User: The target is a zinc ribbon domain-containing protein from the archaeal group Methanomassiliicoccales, possibly one domain of a longer chain. The binder is a 73-residue minibinder.

Target sequence: MTVGYVRFFVCEKCGKRIELAWGMSYLYGWGNTELLERIDSGKYGRKAKEVRGSHQEALCHLEDHPFICRCGHIEDCKSLVMISNDLSKPEVYYSSEHMCPVCNKRMRPLKESDEIRCPGCGGEMEEDLKSMIIID

Starting binder sequence: GLSPRQQALVELIYEEFAKDVKDYPPEVQERAFELLDKAIEEILKETKDLSEIYRRIFYAMMIILYQEYKRQQ

Predicted complex (target, then binder):
Amino acid sequence: MTVGYVRFFVCEKCGKRIELAWGMSYLYGWGNTELLERIDSGKYGRKAKEVRGSHQEALCHLEDHPFICRCGHIEDCKSLVMISNDLSKPEVYYSSEHMCPVCNKRMRPLKESDEIRCPGCGGEMEEDLKSMIIID
Amino acid sequence: GLSPRQQALVELIYEEFAKDVKDYPPEVQERAFELLDKAIEEILKETKDLSEIYRRIFYAMMIILYQEYKRQQ
């Protein structure tokens, strides 16, 4: 299962265009033994390994989600996410942290309500609502 | 109400979920869709943010499919 979407933005001042993507890479963490082996070997860091060890039935997957920094930097990120396998007790046990390459502060997931600034000139970005694409 | 983008996303999710459960018996498919319907209703009460709607529905789908996979084992 591969459902996602892309949002396009155009700078109102200089015309620069950017593209941001949301997506889920894997549906079935129980069938992705390569990912589980990478987590358990420490490829995603000590905290991810420890959380997986404490929640061995957690569903693990990689997701694409844009992140934003207080300094205004935005980039597409791929995050490891571990979630409960129990619909009656939904919970996110782990989600990757991403550091801003400009200011080295922790970034947060972009929200639809966030104001986006042009990376070239600092102007306001307008979303191109005619150009939404759903990723398979 | 749902925005056009939210509506399109939810419709695509139902189409993909149908493919995921199509080989199960009809009563299993019905149960799976009932669980997804309830999850989506709750999510839409809690947020209007497209990315949060997408993420939360996807998590619910993964859990439902995992639970059914476990029952078949």

What does the site look like?

Model: It is a mostly strand-built surface with loops at its edges. Oily and aromatic residues, among them Tyr5, Trp22, Met24, Trp30, Leu59, Ile83 and Ile134, lie among acidic ones such as Glu63, Glu112, Glu127 and Asp136. The binder's third helix supplies most of the contacts, and its first helix and a loop supply others. All structures and outcomes here are computed, not measured, so whether any design really binds is unknown.

User: The first candidate carries Arg5Ile on the first helix and Ala60Trp + Ile63Leu on the third. How does it compare with the starting design as the template?

Model: Predicted affinity falls, so the template stays. Binder Arg5 forms a salt bridge with the target's Glu127 and touches Met132; Ile5 merely grazes Ser131 and Ile133. Trp60 gains contact with the target's Leu87, but Leu63 gives up Leu59 and Asp86, keeping Asn85 and Leu87. An oily side chain may suit the charged surroundings of position 5 poorly, though the three mutations are not separated.

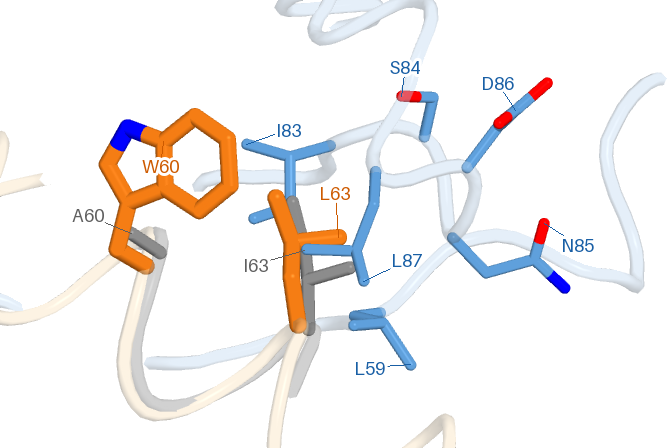
Ile63Leu and Ala60Trp near the target's Leu59, Asn85 and Leu87, with old side chains gray, new ones orange and target residues blue. The close-ups each come from a single predicted structure, whose polar contacts are dashed; the text counts only contacts that most of the models share.

User: Next, Glu16Pro on the first helix + Tyr54Val on the third?

Model: Predicted affinity is practically unchanged, and the template is kept. Glu16 touches the target's Met1 and Val3 but sits near Asp136, a like charge; Pro16 keeps only Val3. Tyr54 spreads over Val3, Gly4, Tyr5, Gly23 and Met24, and its side chain hydrogen-bonds to the backbone of Val3 and Met24. Val54 retains only Tyr5. Relief from the like charge may offset some of that loss.

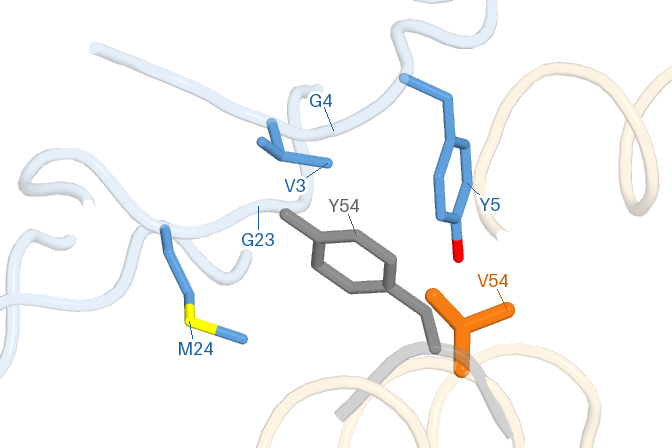
Tyr54Val beside the target's Val3, Gly4, Tyr5, Gly23 and Met24.

User: And Lys19Arg on the first helix + Gln67Arg on the third?

Model: Predicted affinity rises, and both mutations enter the template. Residue 19 has no lasting contact with the target before or after. At position 67, glutamine only brushes the target's Asn85, whereas arginine hydrogen-bonds to both its side chain and its backbone. The longer, charged side chain probably suits this polar spot, but the pair was judged together.

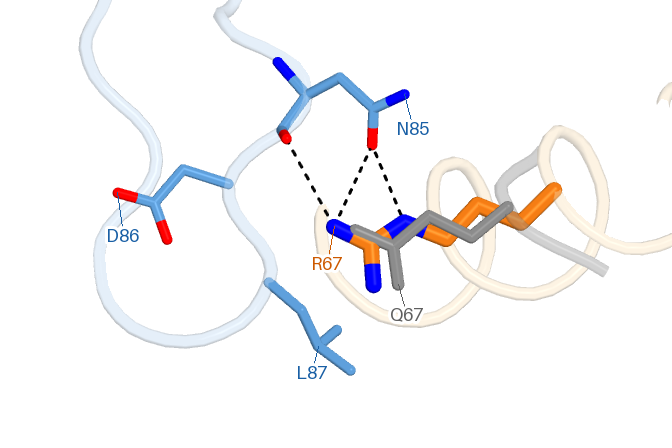
Gln67Arg beside the target's Asn85, Asp86 and Leu87.

User: From that template, what about Leu12Met on the first helix + Asp49Glu in the loop before the third?

Model: There is no real change in predicted affinity, so neither mutation is carried forward. Met12 keeps Leu12's contact with the target's Ile134 and adds Val3. Glu49 keeps the side-chain hydrogen bond to the backbone of Glu112 and adds contact with Lys111. Both swaps preserve the general character of the side chain, which may be why little moves.

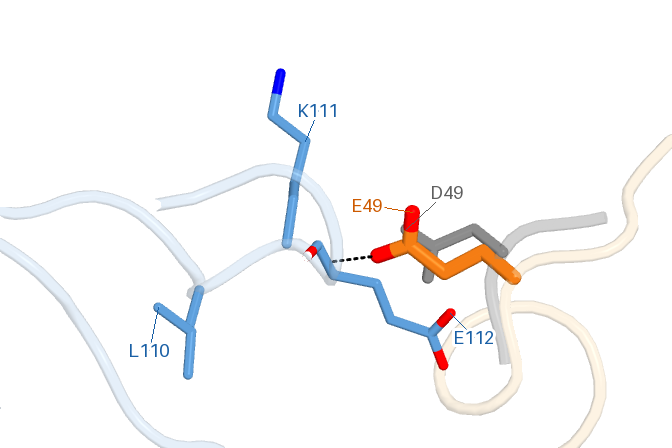
Asp49Glu beside the target's Leu110, Lys111 and Glu112.

User: Tyr54Arg + Leu65Phe, both on the third helix?

Model: Predicted affinity decreases sharply; the template stands. Arg54 still hydrogen-bonds to the backbone of the target's Val3 and touches Gly4, Tyr5, Trp22 and Gly23, but it loses Met24 altogether. Phe65 keeps Tyr26 and trades Trp30 for Tyr28. A charged side chain may fit badly where tyrosine met a largely nonpolar patch, although Leu65Phe could share the blame.

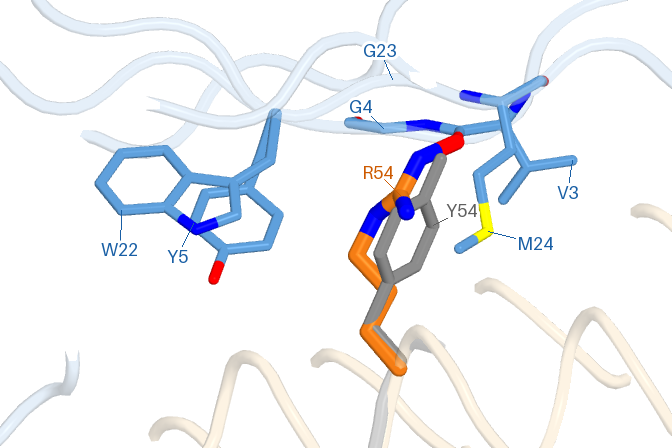
Tyr54Arg beside the target's Val3, Gly4, Tyr5, Trp22, Gly23 and Met24.

User: Then Tyr54Arg again, this time + Arg19Glu on the first helix?

Model: Predicted affinity falls again, less steeply, and the template is retained. Arg54 now gains a salt bridge with the target's Glu63 and a hydrogen bond to the backbone of Gly23, but loses Val3, Gly4 and Met24. Nearby, binder Tyr59 gives up its own hydrogen bond to Glu63. Residue 19 touches nothing steadily in either form. The new salt bridge apparently does not repay the lost contacts.

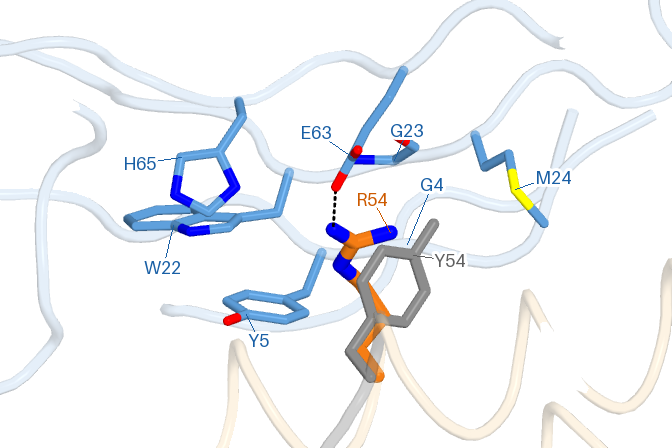
Tyr54Arg beside the target's Tyr5, Trp22, Gly23, Met24 and Glu63.

User: How about three neighbours on the third helix, Ile63Met + Leu65Ile + Tyr66Ile?

Model: It brings a large drop in predicted affinity, so the template does not move. Met63 actually adds the target's Leu59 and Asp86 to the contacts isoleucine had. Ile65 keeps Trp30 but loses Tyr26, and Ile66 keeps Trp30 and Leu59 but loses Asn85. Binder Tyr59 also loses its hydrogen bond to Glu63. These shifts are modest and do not fully explain so large a fall.

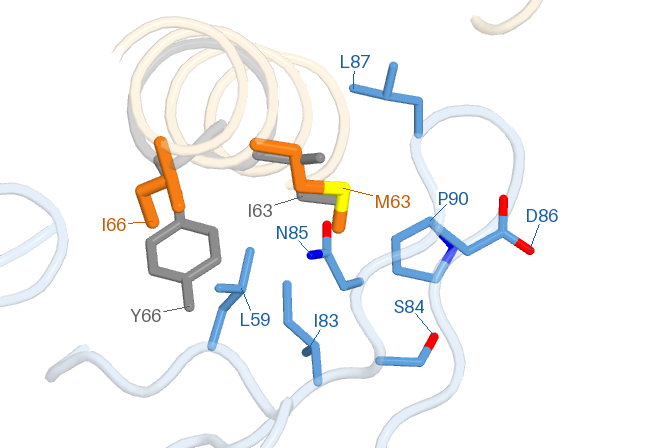
Ile63Met and Tyr66Ile near the target's Leu59, Ile83, Asn85, Leu87 and Pro90.

User: Tyr54Leu + Tyr59Leu, again on the third helix?

Model: Predicted affinity falls steeply, and the template keeps both tyrosines. Leu54 still touches the target's Val3, Gly4, Tyr5, Trp22 and Met24, but the hydrogen bonds to the backbone of Val3 and Met24 are gone. Tyr59 touches His61, Ile83 and Pro90 and hydrogen-bonds to Glu63; Leu59 keeps only Ile83. Leucine's side chain cannot hydrogen-bond, which may matter when both positions change at once.

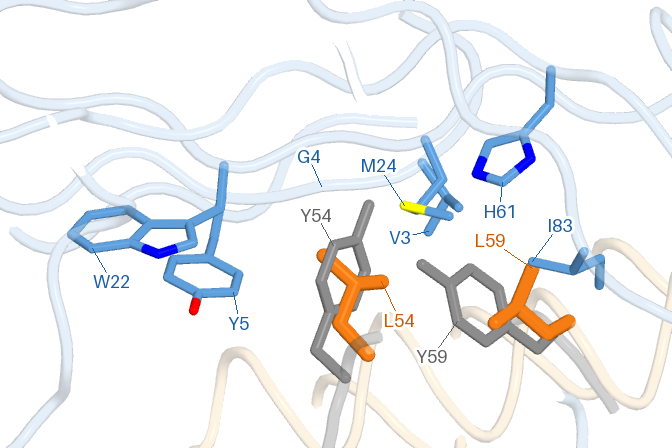
Tyr54Leu and Tyr59Leu near the target's Val3, Tyr5, Trp22, Met24, His61 and Ile83.

User: Leu50His at the start of the third helix, + Met62Leu + Ile63Val further along?

Model: Again predicted affinity decreases by a wide margin, and the template is unchanged. Leu50 rests against the target's Tyr5; His50 loses that and only skims Glu112. Leu62 keeps His61 and exchanges Leu59 for Tyr26 and Trp30. Val63 loses Ile83 and Pro90 while gaining Leu59 and Asp86. The more polar histidine may be a poor substitute beside Tyr5, but no single mutation can be singled out.

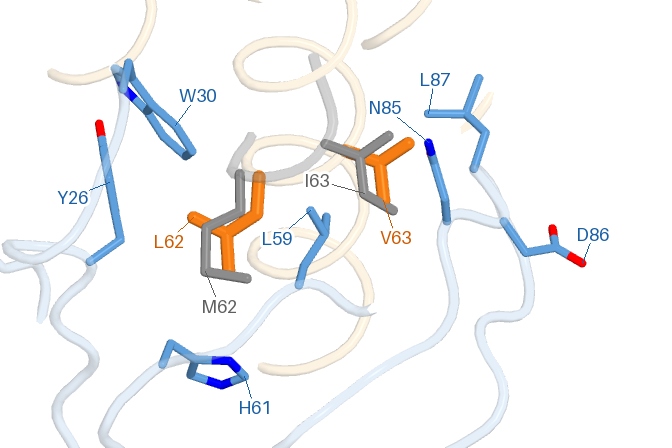
Ile63Val and Met62Leu near the target's Tyr26, Trp30, Leu59, His61 and Leu87.

User: Arg55Ile + Ile64Glu + Tyr69Ile, all on the third helix?

Model: Predicted affinity drops heavily, leaving the template as it was. There, Arg55 touches the target's Met24 and forms a salt bridge with Glu63, Ile64 meets Leu87, and Tyr69 lies against Trp30. The model does not place the three new side chains reliably, so their contacts cannot explain the result. Losing the positive charge that faces Glu63 is one plausible cost.

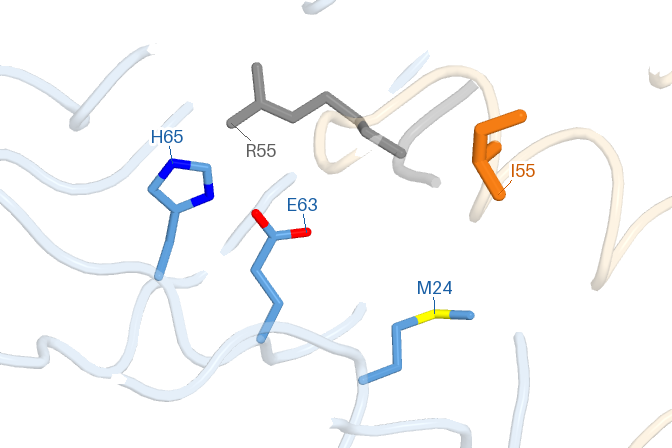
Arg55Ile beside the target's Met24, Glu63 and His65.

User: Leu9Tyr on the first helix + Tyr54Phe + Tyr69Lys on the third?

Model: Predicted affinity falls, and none of the three is kept. Tyr9 makes firmer contact with the target's Tyr5 than Leu9 did. Phe54, however, keeps only Tyr5 and loses both hydrogen bonds to the backbone of Val3 and Met24. Lys69 still touches Trp30. Phenylalanine lacks tyrosine's hydroxyl, a possible cause, though Tyr54Val shows that losing those bonds need not be costly in every combination.

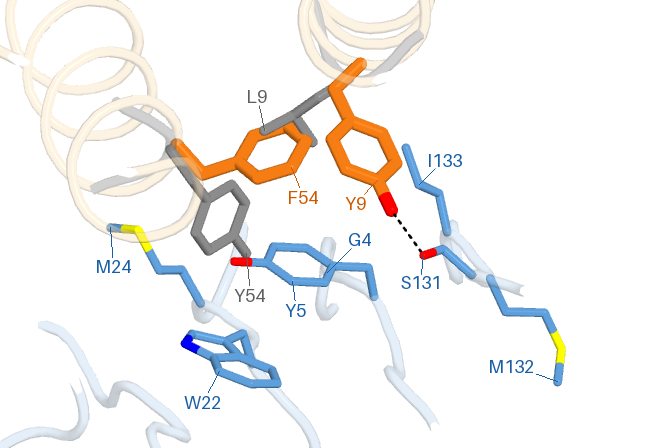
Tyr54Phe and Leu9Tyr near the target's Tyr5, Trp22, Met24 and Met132.

User: Now one mutation per helix: Leu12Met + Ala39Lys + Tyr59Arg?

Model: Predicted affinity increases, and all three join the template. Met12 keeps the target's Ile134 and adds Val3 and Gly4. Ala39 had no lasting contact; Lys39 touches Leu87 and hydrogen-bonds to the backbone of Leu87 and Ser88. Arg59 keeps His61 and Ile83, loses Pro90, gains a hydrogen bond to His61 and replaces tyrosine's hydrogen bond to Glu63 with a salt bridge. Opposite charges probably help there, but the gain belongs to the trio.

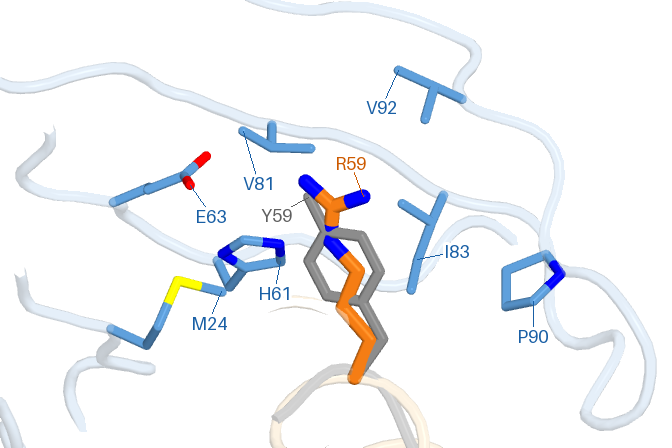
Tyr59Arg near the target's His61, Glu63, Ile83 and Pro90.

User: From this newer template, Lys48Gly in the loop + Tyr66Ala + Tyr69His on the third helix?

Model: Predicted affinity stays about level, so the template is not replaced. Residue 48 makes no steady contact in either form. Ala66 loses the target's Asn85 but keeps Trp30 and Leu59; His69 loses Gly31 but keeps Trp30. Binder Arg67 also loses its hydrogen bond to Asn85's side chain. The surviving contacts with Trp30 may be enough to hold the prediction steady.

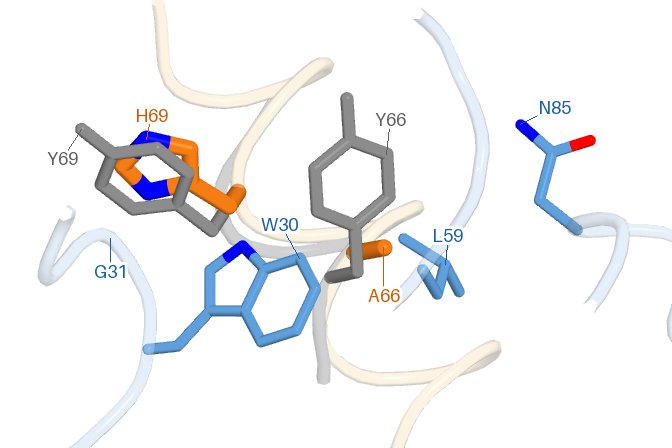
Tyr66Ala and Tyr69His near the target's Trp30, Gly31, Leu59 and Asn85.

User: Ala8Tyr + Met12Phe + Asp20Leu, all on the first helix?

Model: This candidate's predicted affinity falls, and the template holds. Tyr8 touches the target's Ile134, just as Ala8 did. Phe12 keeps Val3 and Ile134 but swaps Gly4 for Asp136. Asp20 hydrogen-bonds to Tyr26, while Leu20 touches Met1 instead. Leucine cannot replace that hydrogen bond, which may contribute, but the three effects are not separated.

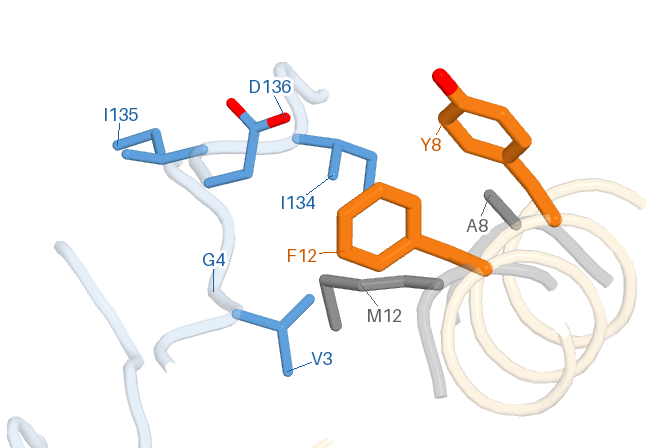
Met12Phe and Ala8Tyr near the target's Val3, Gly4, Ile134 and Asp136.

User: Arg5Gln on the first helix + Leu50Pro at the start of the third?

Model: Predicted affinity decreases, so the template remains. Gln5 keeps the target's Met132 but loses the salt bridge with Glu127 and the hydrogen bond to the backbone of Leu129; it also escapes the like charge of Arg7. Pro50 loses Tyr5 and Met132 and touches Glu112 instead. Giving up oily contacts for an acidic neighbour may hurt, yet either mutation could be responsible.

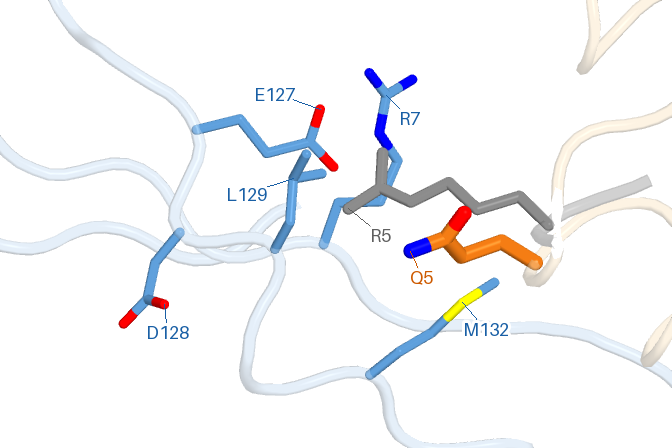
Arg5Gln near the target's Arg7, Glu127, Leu129 and Met132.

User: And Arg5Gln once more, + Tyr54His + Arg67Gln?

Model: Predicted affinity barely shifts, and the template stays. Gln5 shows the same losses as before. His54 keeps a hydrogen bond to the backbone of the target's Val3 and contact with Tyr5, Gly23 and Met24, but loses Gly4 and Trp22. Gln67 gives up both hydrogen bonds to Asn85. Histidine, both polar and aromatic, may preserve enough of tyrosine's role. The level result also hints that Leu50Pro weighed more than Arg5Gln in the previous candidate.

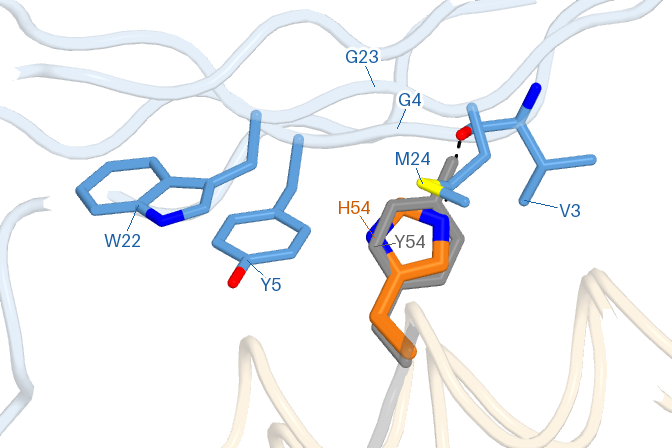
Tyr54His near the target's Val3, Gly4, Tyr5, Trp22, Gly23 and Met24.

User: Which design is the best overall?

Model: The template that gained Leu12Met + Ala39Lys + Tyr59Arg on top of Lys19Arg + Gln67Arg. Its predicted affinity is far higher than the starting design's, and its interface is modelled with confidence.

Final binder sequence: GLSPRQQALVEMIYEEFARDVKDYPPEVQERAFELLDKKIEEILKETKDLSEIYRRIFRAMMIILYREYKRQQ

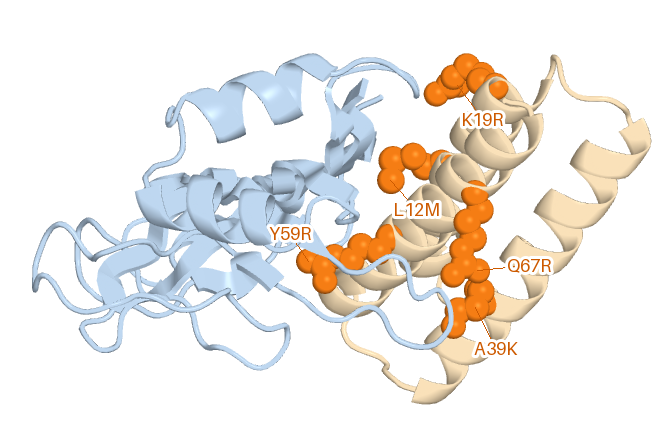
The whole final complex, with the target pale blue, the binder pale orange and the side chains that differ from the start shown as orange spheres.

User: So what does this target want from a binder?

Model: The predictions favor a third helix that combines oily contacts with well-placed charge. At position 59, arginine suits the target's Glu63 and His61, and it came with a gain; leucine came with a large loss. Arg55 also faces Glu63, and the one candidate without it fell far. Position 54 favors tyrosine: arginine, leucine and phenylalanine all came with losses, while histidine and valine held level in their combinations.

Positions 50, 62, 63 and 65 appear best left oily as they are. Histidine or proline at 50 accompanied losses, as did every substitution tried at 63, though never alone. Near Trp30, positions 66 and 69 look more forgiving, since alanine and histidine there held level together.

On the first helix, methionine at 12 reaches Val3 and Ile134 and was level or better, whereas phenylalanine came with a loss. Arg5 answers Glu127, but glutamine was tolerated once. At the edges, Lys39 and Arg67 can hydrogen-bond around Leu87, Ser88 and Asn85; both arrived with gains, although returning 67 to glutamine cost little in its combination.

The patterns to avoid are arginine at 54, losing polar reach at 54 and 59 together, and disturbing the oily contacts at 50 and 63. Because mutations were always combined, these remain leanings to test one at a time, not settled rules.